# Shaping a nanobody against a DUF7674 family protein

The starting design is a nanobody that sets all three binding loops, CDR1 to CDR3, against a mostly helical surface of its target, a DUF7674 family protein from Enterobacterales.

Target sequence: MLSDDFLMRQSLLFSLVGKALVNQLASLNHSEKSALFQHIETGMRSDNDELATAVATGLVESLVTASDENESVWKEIEAYLHVESKKHALAWKNFGQ

Starting nanobody: QVQLVESGGGPVEAGGSLRLSCAASGRTSSPLTMAWFRQAPGKEREFLSVLRWIHGRASIADSVKGRFTMSRDPAKITVYLQMNGLKPEDTAVYYCAASRKSNIPGLFRPEIYDDWGQGTQVTVSS

Computed backbone of the complex, before any changes:
């Protein structure tokens, strides 16, 4: 059983947020998407190592995995991702290639 | 830190299969990343596969893709390496490793893994 591992619990929470964002993407307007993806980028750039790690491994990687089956959704996500979050997402998407 | 215990190694004939297990335990019993490496005598540790725990996606090194697969048991902190079509050149000590680092370019490098198992010997006879 996962115990009181703060990093793992934060990563799990962020993975659920990423999955929800993919599922709700079509219901958001451009301004809402821009604001959400800016907040993701702010998390990626956090001086708090555990927060940045949880955003990267939980949230950003779940955007990749939740859009695996739909290239048009992925392309939209890719277009809204900022510098650090896009770099991480593409690295994960292409790892082992 | 986690404690890692590998099992499932042993002798096997060429063409055979083995499944290695790695159980993780300790205060931080759920590592972010788990990987398999192997080391043949006189060689450096070779990356085989990596799994990101929270979403369960694994990546397999090209040298063993199609023959080896990595998976996890979501009910316990355990990962597996299923090895099929074994060849004499697969003979090595197989190591499980764990890391809490997020950076992806380093995942094939042994240096980023903080915790290592003792290793399990796999010997493939012709």
């Amino acid at each position: 059983m996962l115990s009181d591992d703060f990093l793992m619990r934060q990563s799990l929470l962020f993975s659920l947020v990423g999955k929800a964002l993919v599922n709700q993407l079509a219901s958001l307007n451009h301004s809402e998407k821009s604001a959400l993806f800016q907040h993701i980028e702010t998390g990626m750039r956090s001086d708090n190592d555990e927060l940045a790690t949880a955003v990267a491994t939980g949230l950003v990687e779940s955007l990749v995995t939740a859009s695996d089956e739909n290239e048009s959704v992925w392309k939209e996500i890719e277009a809204y991702l900022h510098v650090e979050s896009k770099k991480h997402a593409l690295a994960w998407k292409n790892f082992g290639q | 830190q986690v404690q890692l215990v590998e099992s499932g190694g042993g002798p096997v004939e060429a063409g055979g299969s083995l499944r290695l297990s790695c159980a993780a335990s300790g205060r931080t019993s759920s590592p972010l990343t788990m990987a398999w490496f192997r080391q043949a005598p006189g060689k450096e540790r070779e990356f085989l596969s990596v799994l990101r725990w929270i979403h369960g996606r694994a990546s397999i090194a090209d040298s063993v893709k199609g023959r080896f697969t990595m998976s996890r048991d979501p009910a316990k902190i355990t990962v597996y390496l299923q090895m099929n079509g074994l060849k004499p050149e697969d003979t090595a000590v197989y190591y499980c490793a764990a890391s809490r680092k997020s950076n992806i370019p380093g995942l094939f490098r042994p240096e980023i893994y903080d915790d290592w198992g003792q290793g399990t010997q796999v010997t493939v006879s012709s």

Numbering runs sequentially along each chain, without an antibody scheme. CDR2 reaches the target's acidic E61 and D68, while residues from CDR2, CDR3 and the framework gather around its aromatic W92 and F95. Every structure and binding outcome here is computed rather than measured.

## 1. L32→V and R52→A

L32 in CDR1 touches target T57, while R52 in CDR2 forms a salt bridge with target E61 and rests against W92. What happens when both shrink?

The pair is predicted to destabilize the complex severely. No reliable binding pose emerges, and either substitution could be responsible.

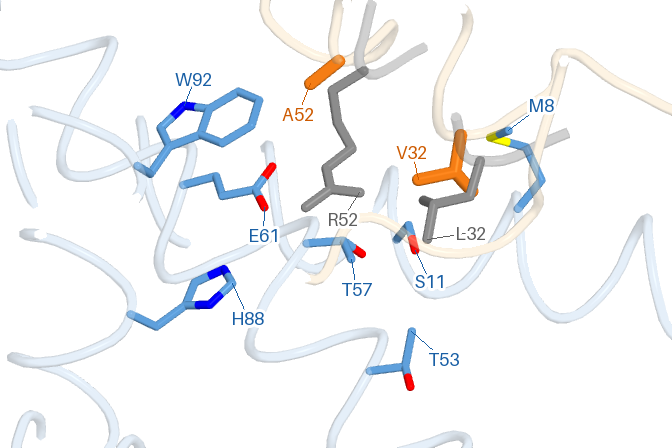
R52→A and L32→V near target T57, E61 and W92, with old side chains gray, new ones orange and target residues blue. In every panel, a dashed line is a polar contact in that particular model; the text follows the consensus of the predictions, so the two can differ.

## 2. L107→Q

Can polar glutamine replace L107, which lies in CDR3 against target F95?

This candidate is predicted to destabilize the complex, and its placement is uncertain. An amide probably suits the phenyl ring less well than leucine's hydrocarbon does.

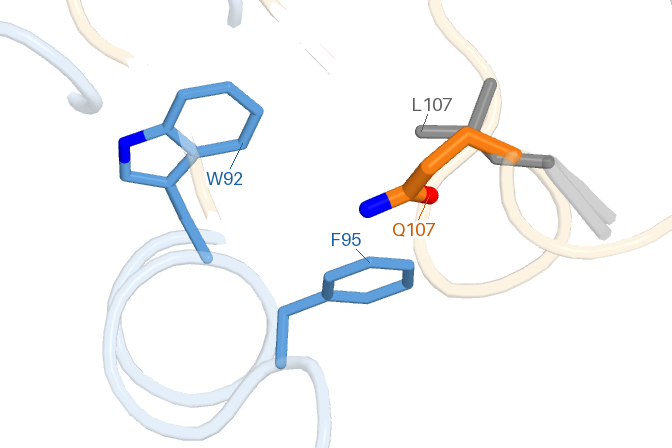
L107→Q beside target W92 and F95.

## 3. S30→Y, S102→N and P105→G

S30 in CDR1 touches target M8. In CDR3, S102 touches target T53 and P105 has no lasting contact. Does it help to enlarge the serines and loosen the backbone?

Together, the substitutions are predicted to destabilize the complex. Without a dependable pose, added bulk and added flexibility both remain possible causes.

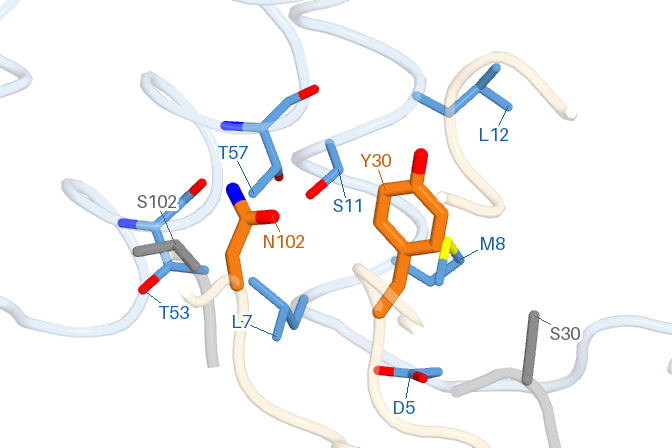
S102→N and S30→Y, overlaid on the earlier pose near target M8 and T53.

## 4. R52→Y

How does tyrosine fare in place of R52, beside target E61 and W92?

The prediction is a much less stable complex, with no settled pose. Tyrosine gives up the positive charge, and its rigid ring may not fit where arginine can bend.

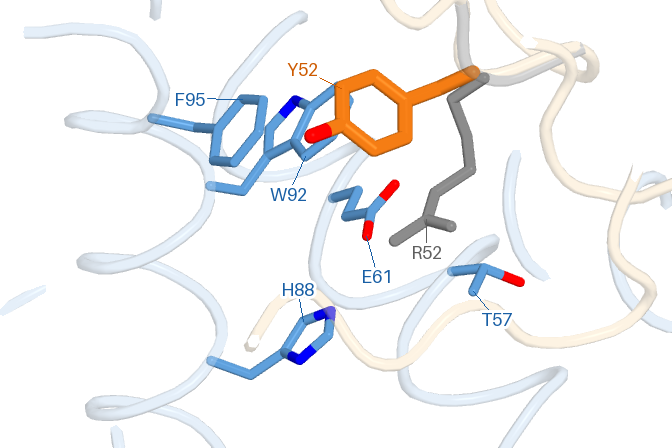
R52→Y, overlaid on the earlier pose near target E61 and W92.

## 5. H55→R and R109→Y

H55 in CDR2 hydrogen-bonds to target E61 and touches W92, while R109 in CDR3 has no regular partner. What if one loop gains an arginine and the other loses one?

Strong destabilization is predicted. Arginine near a glutamate sounds attractive, but there is no trustworthy pose to show what either substitution does.

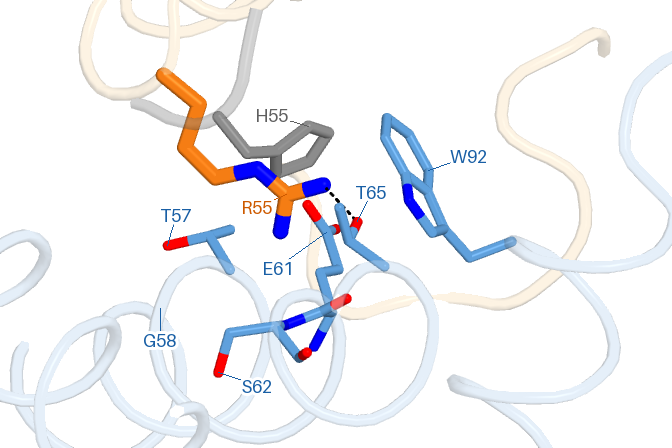
H55→R near target E61 and W92.

## 6. S29→V and R52→A

S29 in CDR1 makes no persistent contact. What does valine there do when R52, the partner of target E61 and W92, also becomes alanine?

This pair is predicted to stabilize the complex greatly, and it replaces the starting design as the running best. V29 meets target D5, and A52 sits against W92 and F95.

The interface also shifts. Binder L32 moves from target T57 to L7, and H55 gains contact with target S62 and a hydrogen bond to the T57 backbone. Binder S30 and F47 let go of target M8 and F95, respectively.

Alanine may give CDR2 room to settle, although neither substitution is tested alone. The old salt bridge is evidently dispensable here, so candidate 1 may suffer from having V32 or from lacking V29.

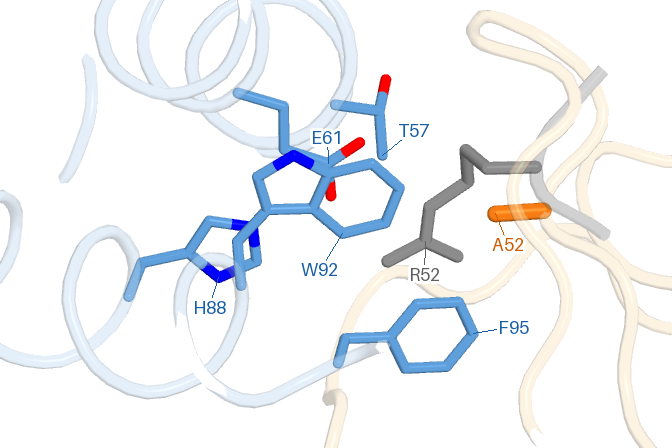
R52→A near target E61, W92 and F95.

## 7. H55→R and S102→A

H55 now bonds to the target's T57 backbone and touches E61, S62 and W92, while binder S102 only grazes target T53, A56, T57 and H88. Do arginine and alanine suit these positions?

They are predicted to destabilize the complex sharply. The candidate has no clear placement, so contacts cannot explain why.

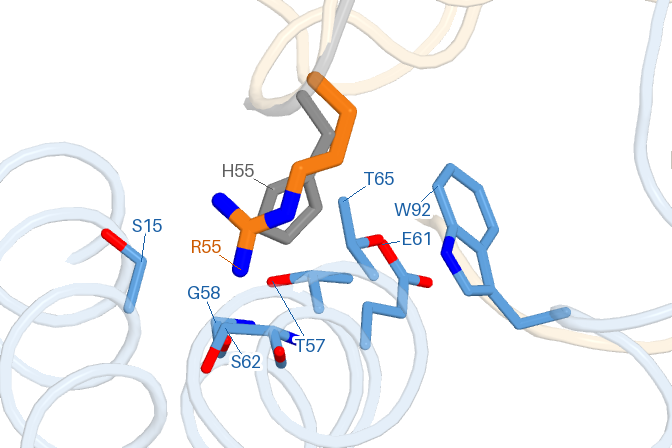
H55→R, overlaid on the earlier pose near target T57, E61 and S62.

## 8. I104→V

I104 in CDR3 nestles among target H88, A91, W92 and F95. Does removing one carbon matter?

It does, with a less stable complex predicted. V104 keeps no steady contact, and binder R100 leaves target L7. New hydrogen bonds from binder S30 to target D5 and from N103 to the H88 backbone do not compensate, nor does W53 settling on target M8. Isoleucine's extra reach is probably needed to fill this patch.

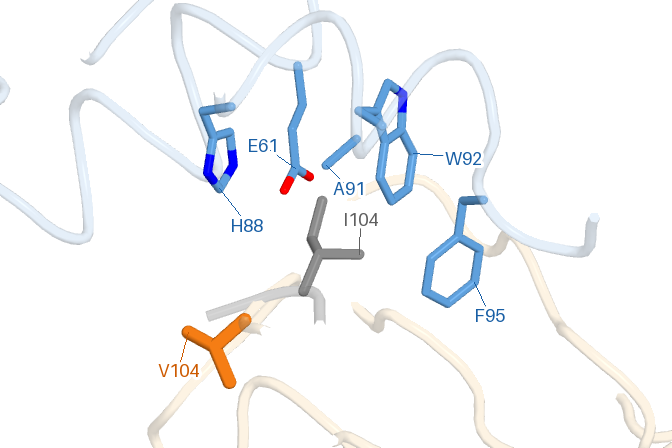
I104→V among target H88, A91, W92 and F95.

## 9. L32→V, H55→R and S102→A

L32 rests on target L7 and M8. What if it shortens while H55, beside target E61, and the lightly engaged S102 change as in candidate 7?

The trio is predicted to leave the complex far less stable than the running best, with no reliable pose. Valine does not rescue the other two substitutions.

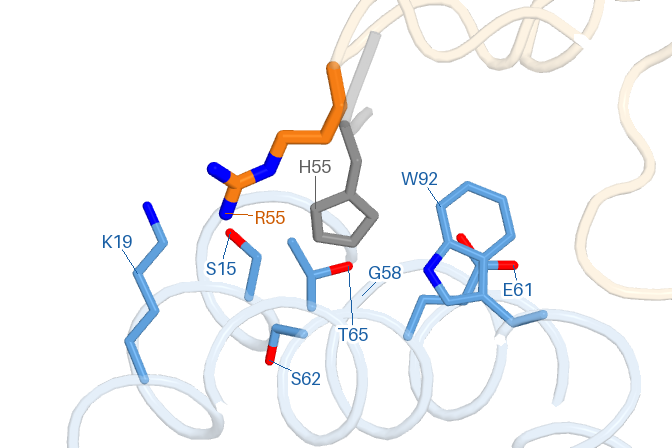
H55→R, overlaid on the earlier pose near target S15, E61 and W92.

## 10. R57→Y

R57 in CDR2 forms a salt bridge with target D68, bonds to the W92 backbone and lies along W92 and F95. Is an aromatic ring a useful trade?

Tyrosine is predicted to destabilize the complex heavily, leaving the pose unresolved. It could pack against rings, but probably cannot replace arginine's combination of charge, reach and hydrogen bonding.

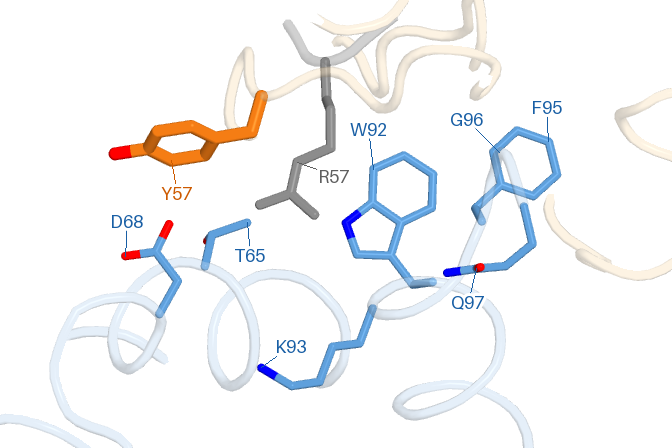
R57→Y near target D68, W92 and F95.

## 11. H55→Y

Would a larger ring serve where H55 meets target T57, E61, S62 and W92?

A large loss of stability is predicted, and no convincing pose appears. Tyrosine may be too bulky and rigid to preserve histidine's bond to the target backbone.

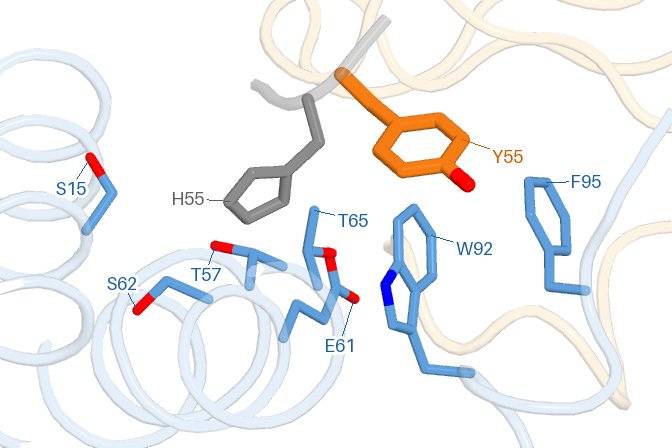
H55→Y, overlaid on the earlier pose near target T57, E61 and S62.

## 12. L32→V, W53→M and H55→R

W53 in CDR2 only brushes target M8, whereas L32 sits on L7 and M8, and H55 bonds to the target's T57 backbone. What comes of changing all three?

The combination is predicted to be strongly destabilizing. Its geometry is uncertain, and no single substitution can be blamed.

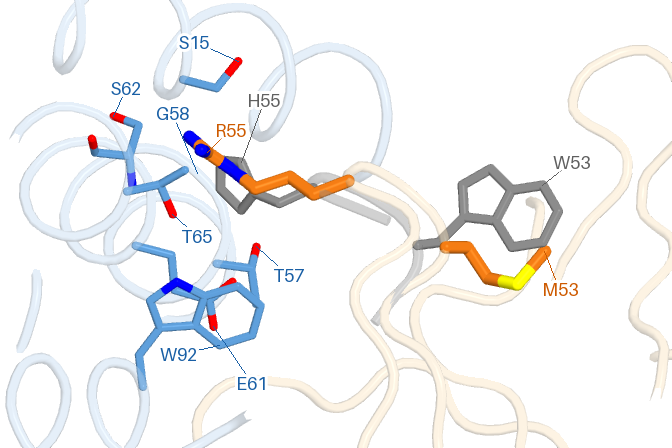
H55→R and W53→M, overlaid on the earlier pose near target T57, E61 and W92.

## 13. L32→V and S102→A

With H55 retained, can the binder trim L32, against target L7 and M8, and S102, which skims target T53 and its neighbors?

Again the predicted complex is far less stable and lacks a definite pose. Every candidate carrying V32 fares poorly, suggesting that leucine's length matters, though that substitution is never made alone.

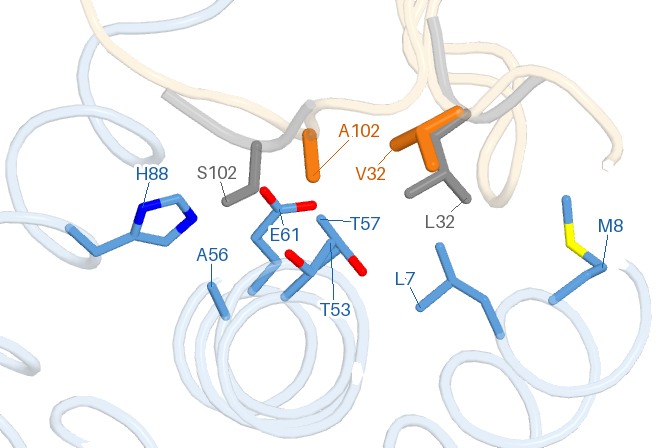
L32→V and S102→A, overlaid on the earlier pose near target L7, M8 and T53.

## 14. H55→R, S102→A and G106→L

G106 in CDR3 has no steady target contact. What happens when leucine there joins the substitutions at H55, beside target E61, and S102, near target T57?

This candidate is predicted to stabilize the complex, and all three substitutions enter the running best. R55 keeps histidine's partners and adds a salt bridge with target E61, plus hydrogen bonds to S15 and the G58 backbone. A102 grazes target T57 and H88, while binder I54 loses target S11 and L12.

Only G106→L separates this from candidate 7, so it makes the difference in this setting. Contacts do not explain that, because L106 has no lasting partner on the target. Replacing flexible glycine may restrict CDR3 to a helpful shape.

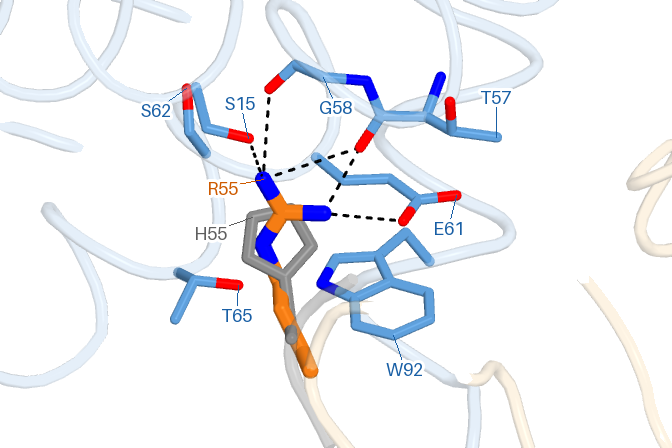
H55→R near target S15, T57, G58 and E61.

## 15. W53→M

W53 still makes only glancing contact with target M8. What does methionine do on its own?

The substitution is predicted to stabilize the complex and joins the running best. M53 makes no sustained target contact, so the reason is unclear, though shedding an underused bulky ring may ease the fit of CDR2. Candidate 12 contains the same substitution, which shows how little a group's outcome says about each member.

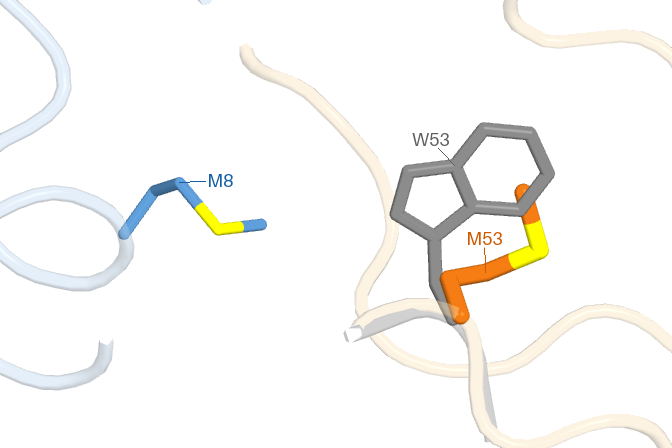
W53→M beside target M8.

## 16. R27→H, R100→Q and L107→F

R27 in CDR1 has no regular contact. In CDR3, R100 forms a salt bridge with target D5 and touches L7, while L107 skims target F95. Is less charge and more aromatic surface a good exchange?

It is predicted to destabilize the complex substantially. F107 does meet target F95, and binder A102 and P105 gain target T53 and A91, respectively. However, H27 stays unengaged and Q100 merely grazes T53. Binder L32 loses target M8, R55 loses S62, and R57 loses its bridge to D68. The two lost salt bridges probably outweigh the added packing.

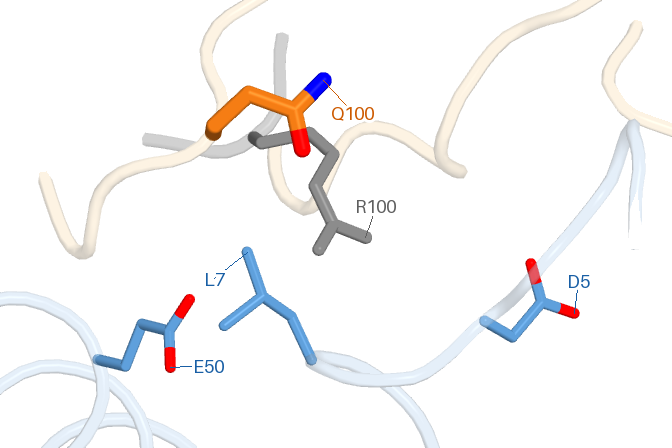
R100→Q near target D5, L7 and E50.

## 17. S30→D, R57→T and A102→L

S30 makes a backbone hydrogen bond to target D5, R57 engages target D68, W92 and F95, and A102 brushes target T57 and H88. How do aspartate, threonine and leucine compare?

The prediction is severe destabilization, without a dependable pose. Aspartate may repel D5, threonine cannot form the salt bridge, and leucine may crowd its neighbors, but these effects cannot be separated.

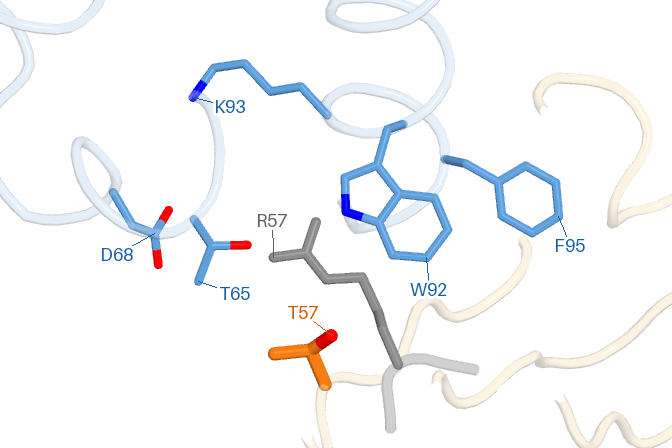
R57→T near target D68, W92 and F95.

## The final design and what the target favors

The overall best is candidate 15, carrying S29→V, R52→A, W53→M, H55→R, S102→A and G106→L. It is predicted to form a far more stable complex than the starting design, with a confidently modelled interface.

Final nanobody: QVQLVESGGGPVEAGGSLRLSCAASGRTVSPLTMAWFRQAPGKEREFLSVLAMIRGRASIADSVKGRFTMSRDPAKITVYLQMNGLKPEDTAVYYCAASRKANIPLLFRPEIYDDWGQGTQVTVSS

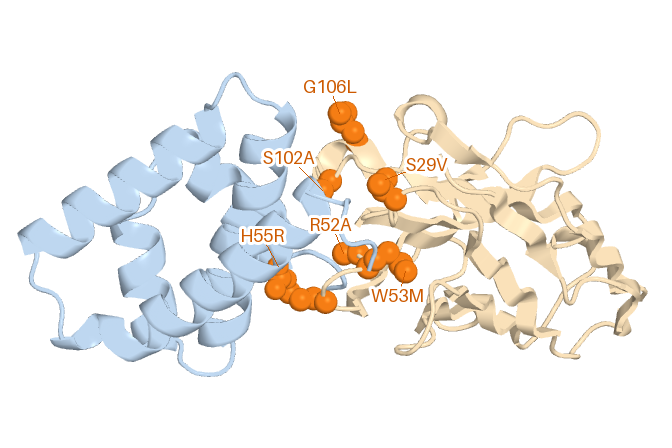
The whole final complex, with the target pale blue, the binder pale orange and side chains that differ from the start as orange spheres.

The predictions favor a binder that meets the target's acidic residues with long, positive side chains: R55 for E61, R57 for D68 and R100 for D5. They also favor nonpolar cover for target W92 and F95, supplied by the full length of I104 alongside V50 and a small A52. Near the target's N-terminus, binder L32 covers L7 and M8, I54 adds to the cover on M8, and V29 and S30 meet D5.

Context matters, since A52 is favored only in designs with V29, and R55 only in designs with L106. Methionine is preferred to tryptophan at binder position 53 despite making no steady contact. The predictions argue against tyrosine at 52, 55 or 57, valine at 104 and glutamine at 107. Less directly, they also discourage shortening L32 or removing the charge of R100.